# Shaping a nanobody against a glutaredoxin domain

A valine on a β-strand lies amid the site studied here, between a helix bearing leucines and a loop bearing a proline. The target is a glutaredoxin domain-containing protein from a Bacteroidota bacterium, and the binder is a nanobody of 126 residues.

Target sequence: MDFTICISPTCPTCISTLQSLEEMNVRLTVRNIDKSEHSLCPSPIIPALYQGHNLIAYGNDIIKYFDS

Starting nanobody: QVQLVESGGGPVEAGGSLRLSCAASGRTEKLPAMAWFRQAPGKEREFLSVLKLEDNKTSIADSVKGRFTMSRDPAKITVYLQMNGLKPEDTAVYYCAATTLILDGDDYDEGFFFDWGQGTQVTVSS

Here is the predicted structure of the unmutated complex.
Amino acid sequence: MDFTICISPTCPTCISTLQSLEEMNVRLTVRNIDKSEHSLCPSPIIPALYQGHNLIAYGNDIIKYFDS
Amino acid sequence: QVQLVESGGGPVEAGGSLRLSCAASGRTEKLPAMAWFRQAPGKEREFLSVLKLEDNKTSIADSVKGRFTMSRDPAKITVYLQMNGLKPEDTAVYYCAATTLILDGDDYDEGFFFDWGQGTQVTVSS
Repeated sequence: MDFTICISPTCPTCISTLQSLEEMNVRLTVRNIDKSEHSLCPSPIIPALYQGHNLIAYGNDIIKYFDS
Repeated sequence: QVQLVESGGGPVEAGGSLRLSCAASGRTEKLPAMAWFRQAPGKEREFLSVLKLEDNKTSIADSVKGRFTMSRDPAKITVYLQMNGLKPEDTAVYYCAATTLILDGDDYDEGFFFDWGQGTQVTVSS
């Protein structure tokens, strides 16, 4: 099951989170909230990690979720 | 990690054409997308074109639409940027980039690309 991360490119924390996840070889769909409908990324906090419609983590907790 | 090597840059007269190439190697299995960007002196890096490797769908920036075309070698992970009708304002370092992200919609920001080539200089004289 694929993960989707909701981000804005103008958010430095979002960009650094993408870089960290790439270094951990996490395969992601990226969704730009500046260009997407709010219903596709309902979280009030970004970056936000989803699996399907389920919010998995946001902010600094995203890295912790994948860190084994 | 994907290694990217651009080639095909150089000087060209206004109205001329160039074809840039970018060969990808390393971890290229199921690579989702490759793109071309450029950076003119004193300017921010500008998106030009993206190719999604799964379906070969391309998108191109409005600023170069009708003049630049992105394509790929069907047999290998090599992408091209065909540049026609070159103008002095096209003078820039041209970069190839690759991403492990699945790009949804029109999301072509440089921050979504993690592997970058060294760049190739294109200089268009009047």

All structures and outcomes here are computed, and none has been tested by experiment. Residues are numbered sequentially along each chain, not by an antibody scheme.

The nanobody initially engages mainly through CDR3, which pairs its backbone with target Leu28 and Val30 and reaches the helix and loop on either side. Each mutant is compared with the working design, the best one found up to that point.

## 1. Leu101 to Gln

Binder Leu101, in CDR3, rests against target Leu18, Leu28 and Val30. Replacing it with Gln is predicted to diminish binding. The mutant has no reliable docked arrangement, probably because a polar amide suits this nonpolar patch poorly.

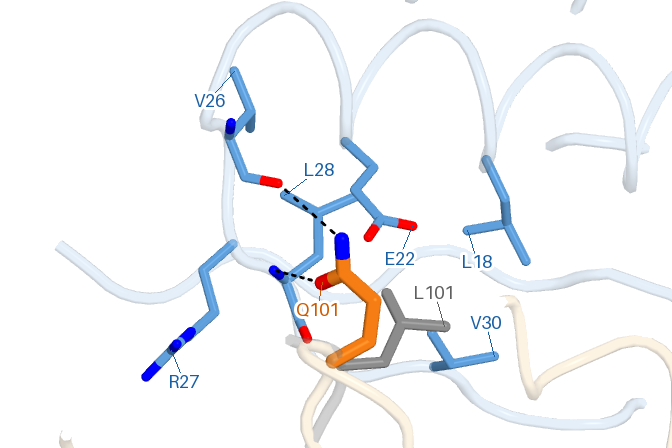
Leu101 to Gln near target Leu18, Leu28 and Val30, with the old side chain gray, the new one orange and the target's residues blue. Throughout, dashed lines are the polar contacts of just the one model drawn; only those that persist from model to model count as bonds in the text.

## 2. Leu101 to Phe

The same leucine, on the same patch, now becomes Phe. This mutant outperforms in silico by a wide margin and becomes the working design.

The ring keeps leucine's partners and adds target Leu21 and Glu22, so it likely fills the space between helix and strand more completely. In CDR1, the backbones of binder Glu29 and Lys30 gain hydrogen bonds to target Arg27.

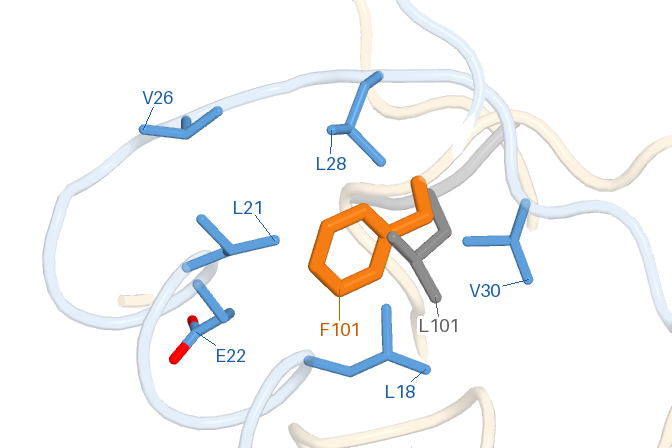
Leu101 to Phe among target Leu18, Leu21, Glu22, Leu28 and Val30.

## 3. Leu31 to Ser and Asp109 to Ile

Binder Leu31, in CDR1, grazes target Arg27, while Asp109, in CDR3, lies against target Pro9. Together the replacements are predicted to destabilize the complex.

Ile109 still meets Pro9, but Ser31 has no lasting contact, and CDR1 loses its hydrogen bonds to target Asn25 and Arg27. That hints at position 31, although the paired replacements cannot be separated.

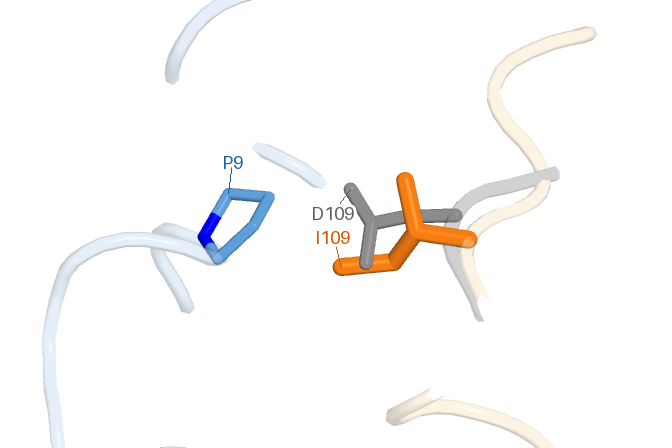
Asp109 to Ile beside target Pro9.

## 4. Asp107 to Glu

Binder Asp107, in CDR3, hydrogen-bonds to target Asn32 and touches Lys35. Lengthening it to Glu leaves predicted binding essentially unchanged, so Asp stays. Glu107 keeps only its contact with Asn32, without the hydrogen bond, which suggests that this bond is dispensable.

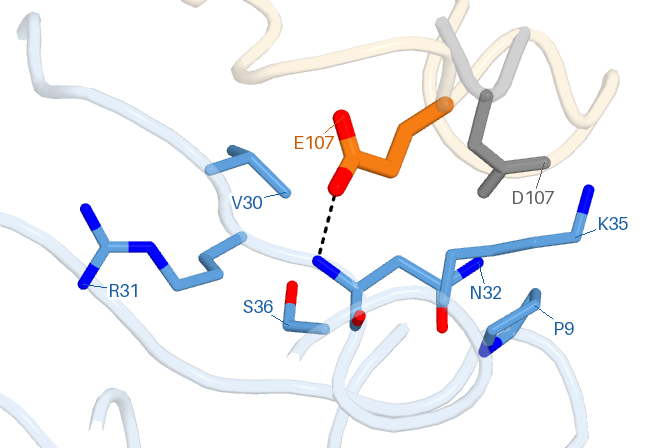
Asp107 to Glu near target Asn32 and Lys35.

## 5. Asp107 to Leu

Next, Leu replaces that aspartate beside target Asn32 and Lys35. The mutant underperforms in silico.

Leu107 touches target Val30 and Asn32, while binder Phe112 parts from Asn32 and binder Arg27 loses its hydrogen bond to target Asn25. Since Glu is tolerated, an acidic or at least polar group seems to suit this spot near a lysine.

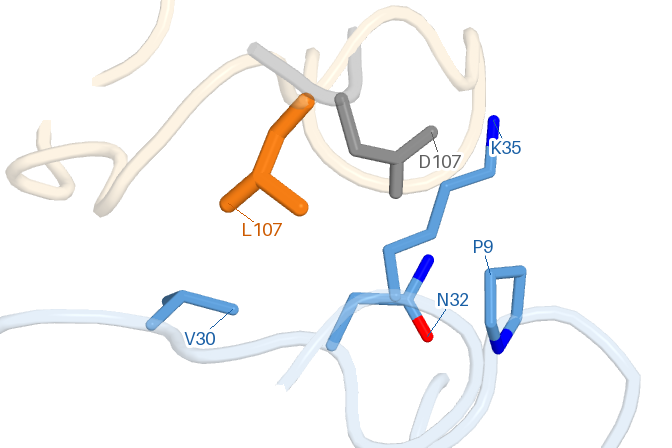
Asp107 to Leu near target Val30, Asn32 and Lys35.

## 6. Phe101 to Val

Binder Phe101 spans target Leu18, Leu21, Glu22, Leu28 and Val30. With Val in its place, predicted binding diminishes sharply.

Val101 reaches only Val30, and binder Glu29 and Ile102 lose contacts too. Being nonpolar is apparently insufficient, as the side chain must also reach the helix.

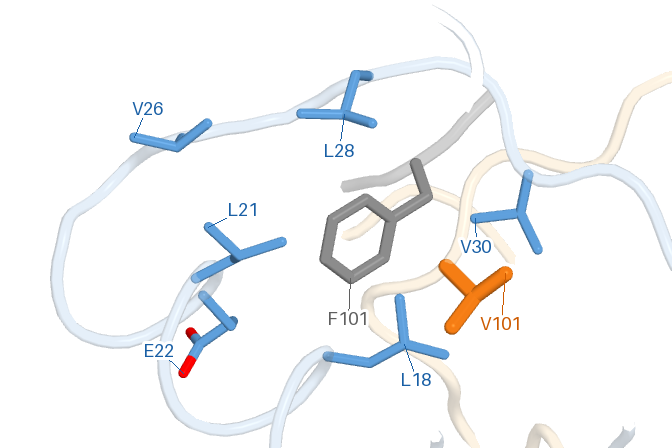
Phe101 to Val facing target Leu18, Leu21, Leu28 and Val30.

## 7. Asp109 to Gly

Binder Asp109, which leans on target Pro9, gives up its side chain. The change is predicted to destabilize the complex. Gly109 makes no persistent contact, so the cost may come from uncovering the proline or from making CDR3 more flexible.

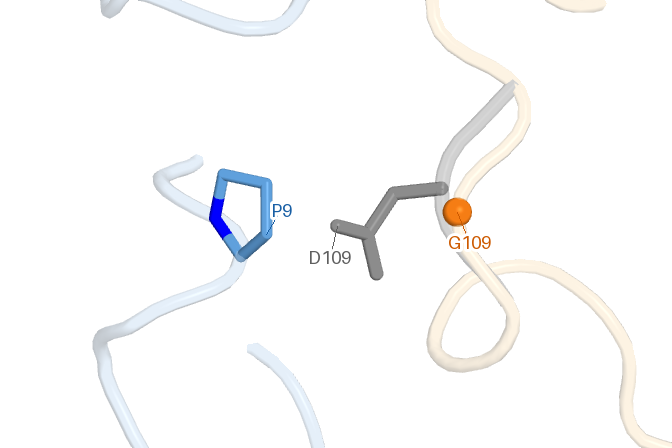
Asp109 to Gly beside target Pro9.

## 8. Phe114 to Asn

Late in CDR3, binder Phe114 lies along the target helix at Leu18, Gln19 and Glu22. The Asn mutant underperforms the working design in silico. Only the Glu22 contact survives, and a small amide presumably cannot cover Leu18 as a ring does.

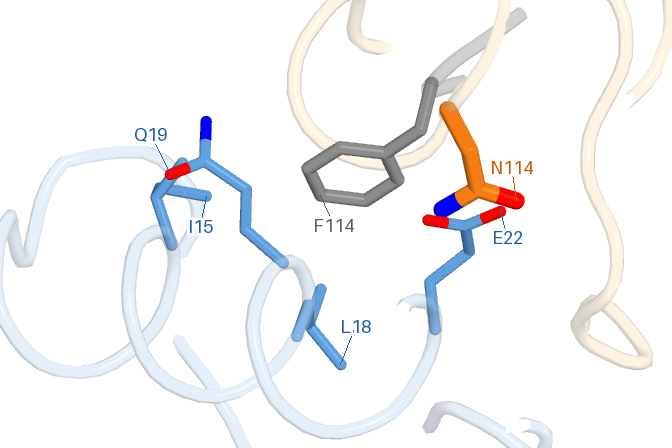
Phe114 to Asn against target Leu18, Gln19 and Glu22.

## 9. Leu103 to Ile

Binder Leu103, in CDR3, only brushes target Val30. Its isomer Ile is predicted to boost binding, and it joins Phe101 in the working design.

Ile103 sits properly against Val30, and binder Thr100 gains contact with target Glu22. A β-branched residue favors an extended backbone, which may help this stretch lie along the target strand.

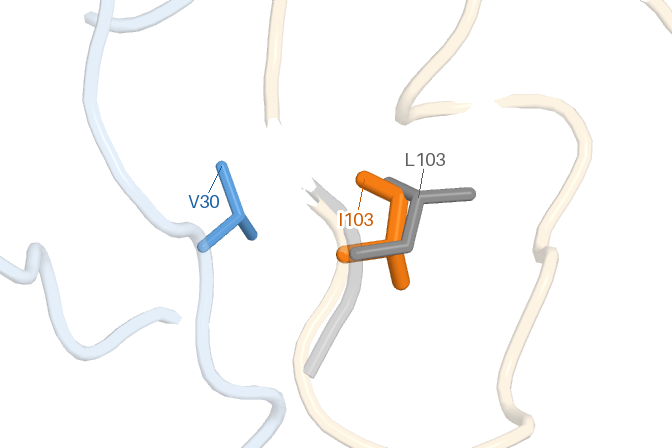
Leu103 to Ile next to target Val30.

## 10. Ile102 to Pro

Binder Ile102 forms backbone hydrogen bonds with target Leu28 and Val30, and it touches Thr29. Proline here is predicted to destabilize the complex severely.

Pro102 retains the Thr29 contact and the Val30 bond, but the Leu28 bond disappears, and binder Phe112 leaves target Leu18. Proline has no backbone NH to donate, which likely explains the broken pairing.

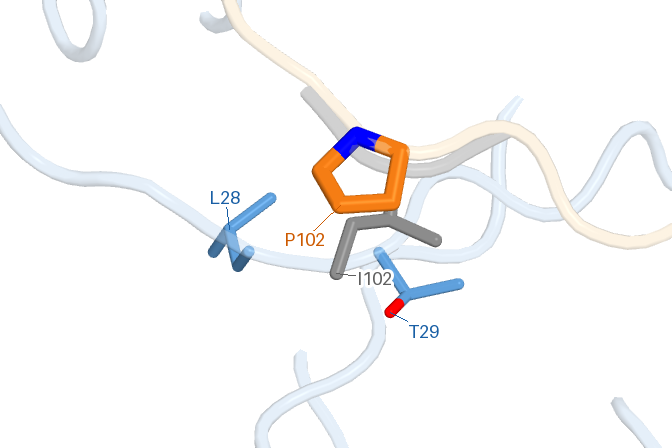
Ile102 to Pro alongside target Leu28 and Thr29.

## 11. Leu31 to Asn

Binder Leu31, in marginal contact with target Arg27, is now replaced on its own. Asn is predicted to diminish binding.

It finds no steady partner, and the hydrogen bonds from binder Arg27 to target Asn25 and from binder Glu29 to target Arg27 vanish. Leucine may therefore work indirectly, by holding CDR1 in shape.

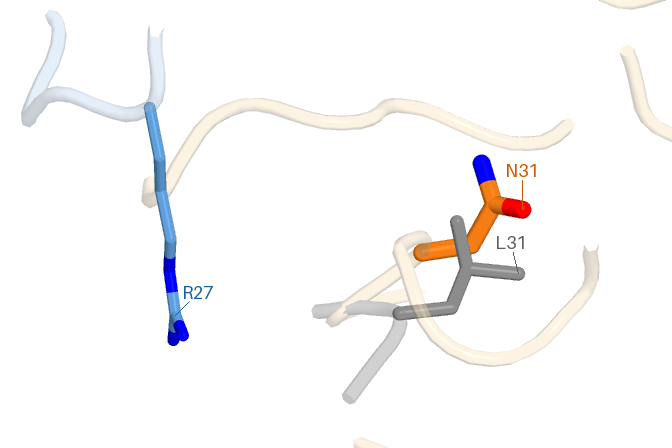
Leu31 to Asn near target Arg27.

## 12. Phe101 to Val and Asp107 to Tyr

Binder Phe101 covers the patch around target Leu18, and Asp107 meets target Asn32 and Lys35. The double mutant underperforms heavily in silico and yields no trustworthy docking. Val101 was already very costly alone, so little can be concluded about Tyr107.

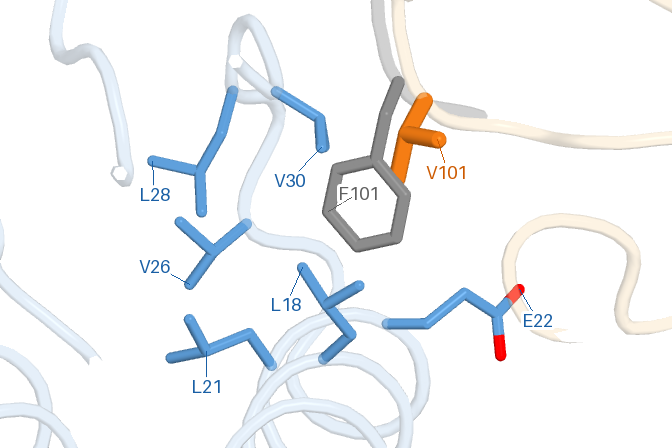
Phe101 to Val near target Leu18, Leu21, Leu28 and Val30.

## 13. Ile102 to Thr and Phe112 to Tyr

Binder Ile102 pairs with the target strand and touches Thr29, while Phe112, also in CDR3, contacts target Ile7, Pro9, Leu18, Val30 and Asn32. The combination is predicted to stabilize the complex, and both replacements enter the working design.

Thr102 gives up Thr29 but preserves the backbone bonds. Tyr112 leaves Leu18, stays on Ile7, Pro9 and Val30, and hydrogen-bonds to Asn32. A ring with a polar tip plausibly suits this border between nonpolar and polar surface, but neither replacement is tested alone.

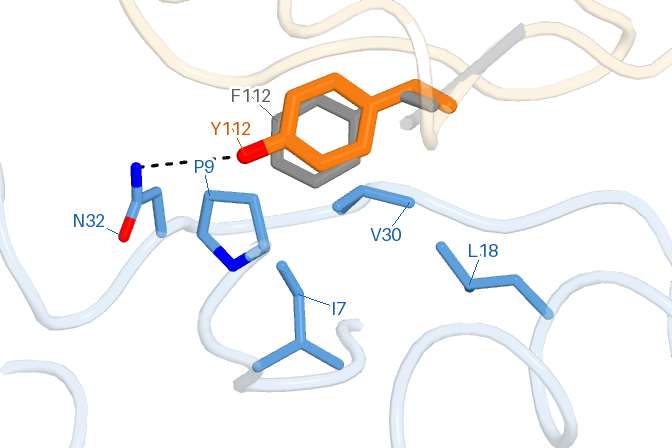
Phe112 to Tyr among target Ile7, Pro9, Val30 and Asn32.

## 14. Leu31 to Ile and Asp104 to Glu

Binder Leu31 skims target Arg27. Asp104, in CDR3, has a salt bridge to target Arg31 and a backbone bond with Val30. In silico, this mutant underperforms.

Glu104 keeps those interactions, binder Asp107 gains a salt bridge to target Lys35, and binder Thr100 meets target Arg27. However, Ile31 has no stable contact, and binder Glu29 again loses its bond to target Arg27. Every replacement of Leu31 so far shares this loss, though Glu104 may also contribute to the outcome.

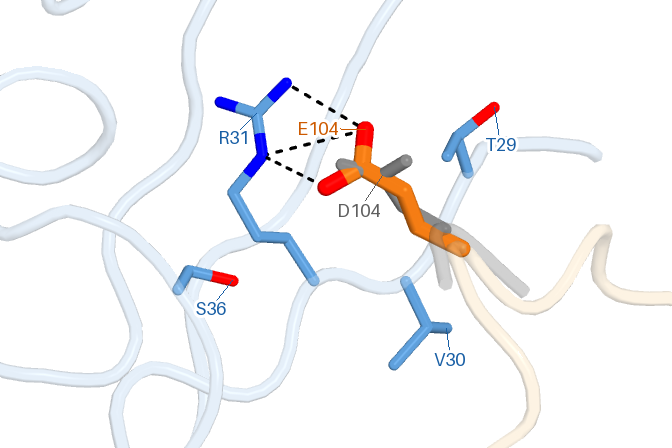
Asp104 to Glu beside target Val30 and Arg31.

## 15. Phe101 to Asn

Asn replaces the binder ring that bridges target Leu18, Leu21 and Glu22 to Leu28 and Val30. The predicted result is a steep loss of binding.

Asn101 touches Val30 and hydrogen-bonds to the Leu28 backbone, but it abandons the helix. The new bond apparently cannot make up for the buried nonpolar surface that is lost.

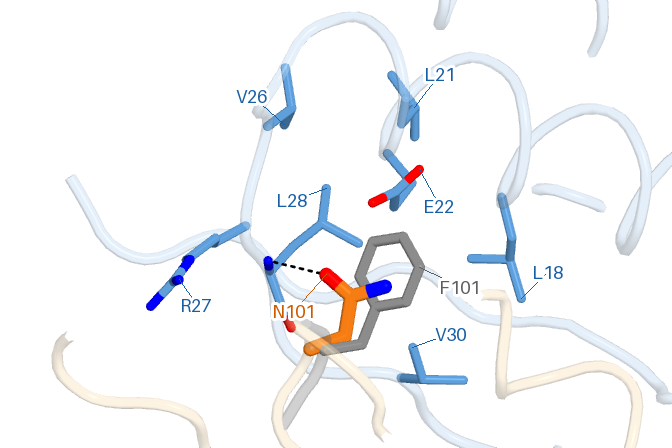
Phe101 to Asn near target Leu18, Leu21, Leu28 and Val30.

## 16. Lys30 to Thr and Thr100 to Gly

Binder Lys30 bonds through its backbone to target Arg27, and binder Thr100, in CDR3, rests on target Glu22. These replacements are predicted to destabilize the complex.

Thr30 keeps the backbone bond and adds another hydrogen bond to the same arginine. Gly100 loses Glu22 and scarcely reaches target Arg27. Lost packing or a looser CDR3 could be responsible, but the two effects are not separated.

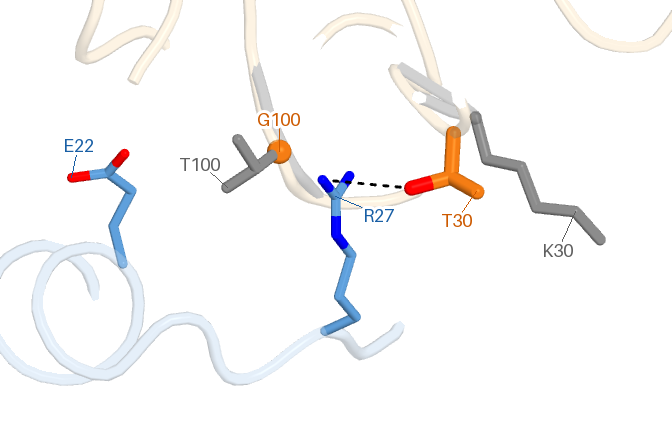
Lys30 to Thr and Thr100 to Gly near target Glu22 and Arg27.

## What this target wants from a binder

The best design overall is mutant 13, which differs from the start by carrying Phe101, Thr102, Ile103 and Tyr112. It far outperforms the starting nanobody in silico, and its interface is modelled with confidence.

Final nanobody: QVQLVESGGGPVEAGGSLRLSCAASGRTEKLPAMAWFRQAPGKEREFLSVLKLEDNKTSIADSVKGRFTMSRDPAKITVYLQMNGLKPEDTAVYYCAATTFTIDGDDYDEGYFFDWGQGTQVTVSS

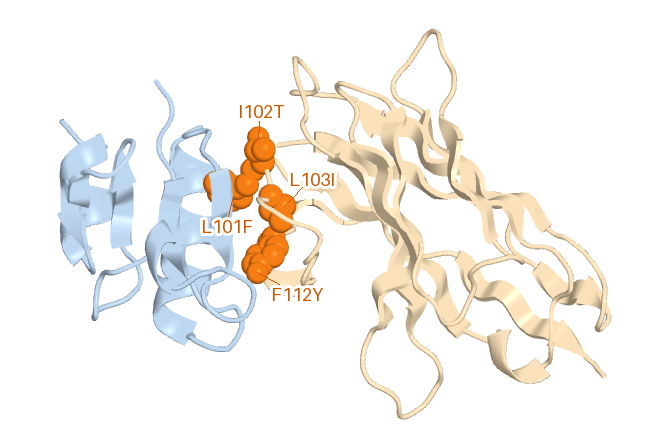
The whole final complex, with the target pale blue, the binder pale orange and the side chains that differ from the start as orange spheres.

Above all, the predictions favor a large nonpolar side chain at binder position 101, between the target helix and strand. Phe does best of those tried. Aromatic rings also suit its flanks, with Phe114 on the target helix and Tyr112 over target Ile7, Pro9 and Val30.

Along the target strand, they favor intact backbone pairing at binder positions 102 and 104, with Ile103 against Val30. Position 102 accepts Ile or Thr, and the gain seen with Thr102 and Tyr112 belongs to the pair. At the rim, the favored design keeps binder Asp104 opposite target Arg31, an acidic residue at 107, and side chains at 100 and 109 against target Glu22 and Pro9.

The predictions argue against small or polar residues at binder position 101, Pro at 102, Leu at 107, Gly at 109 and Asn at 114. They also discourage replacing binder Leu31, which hardly touches the target yet appears to support CDR1.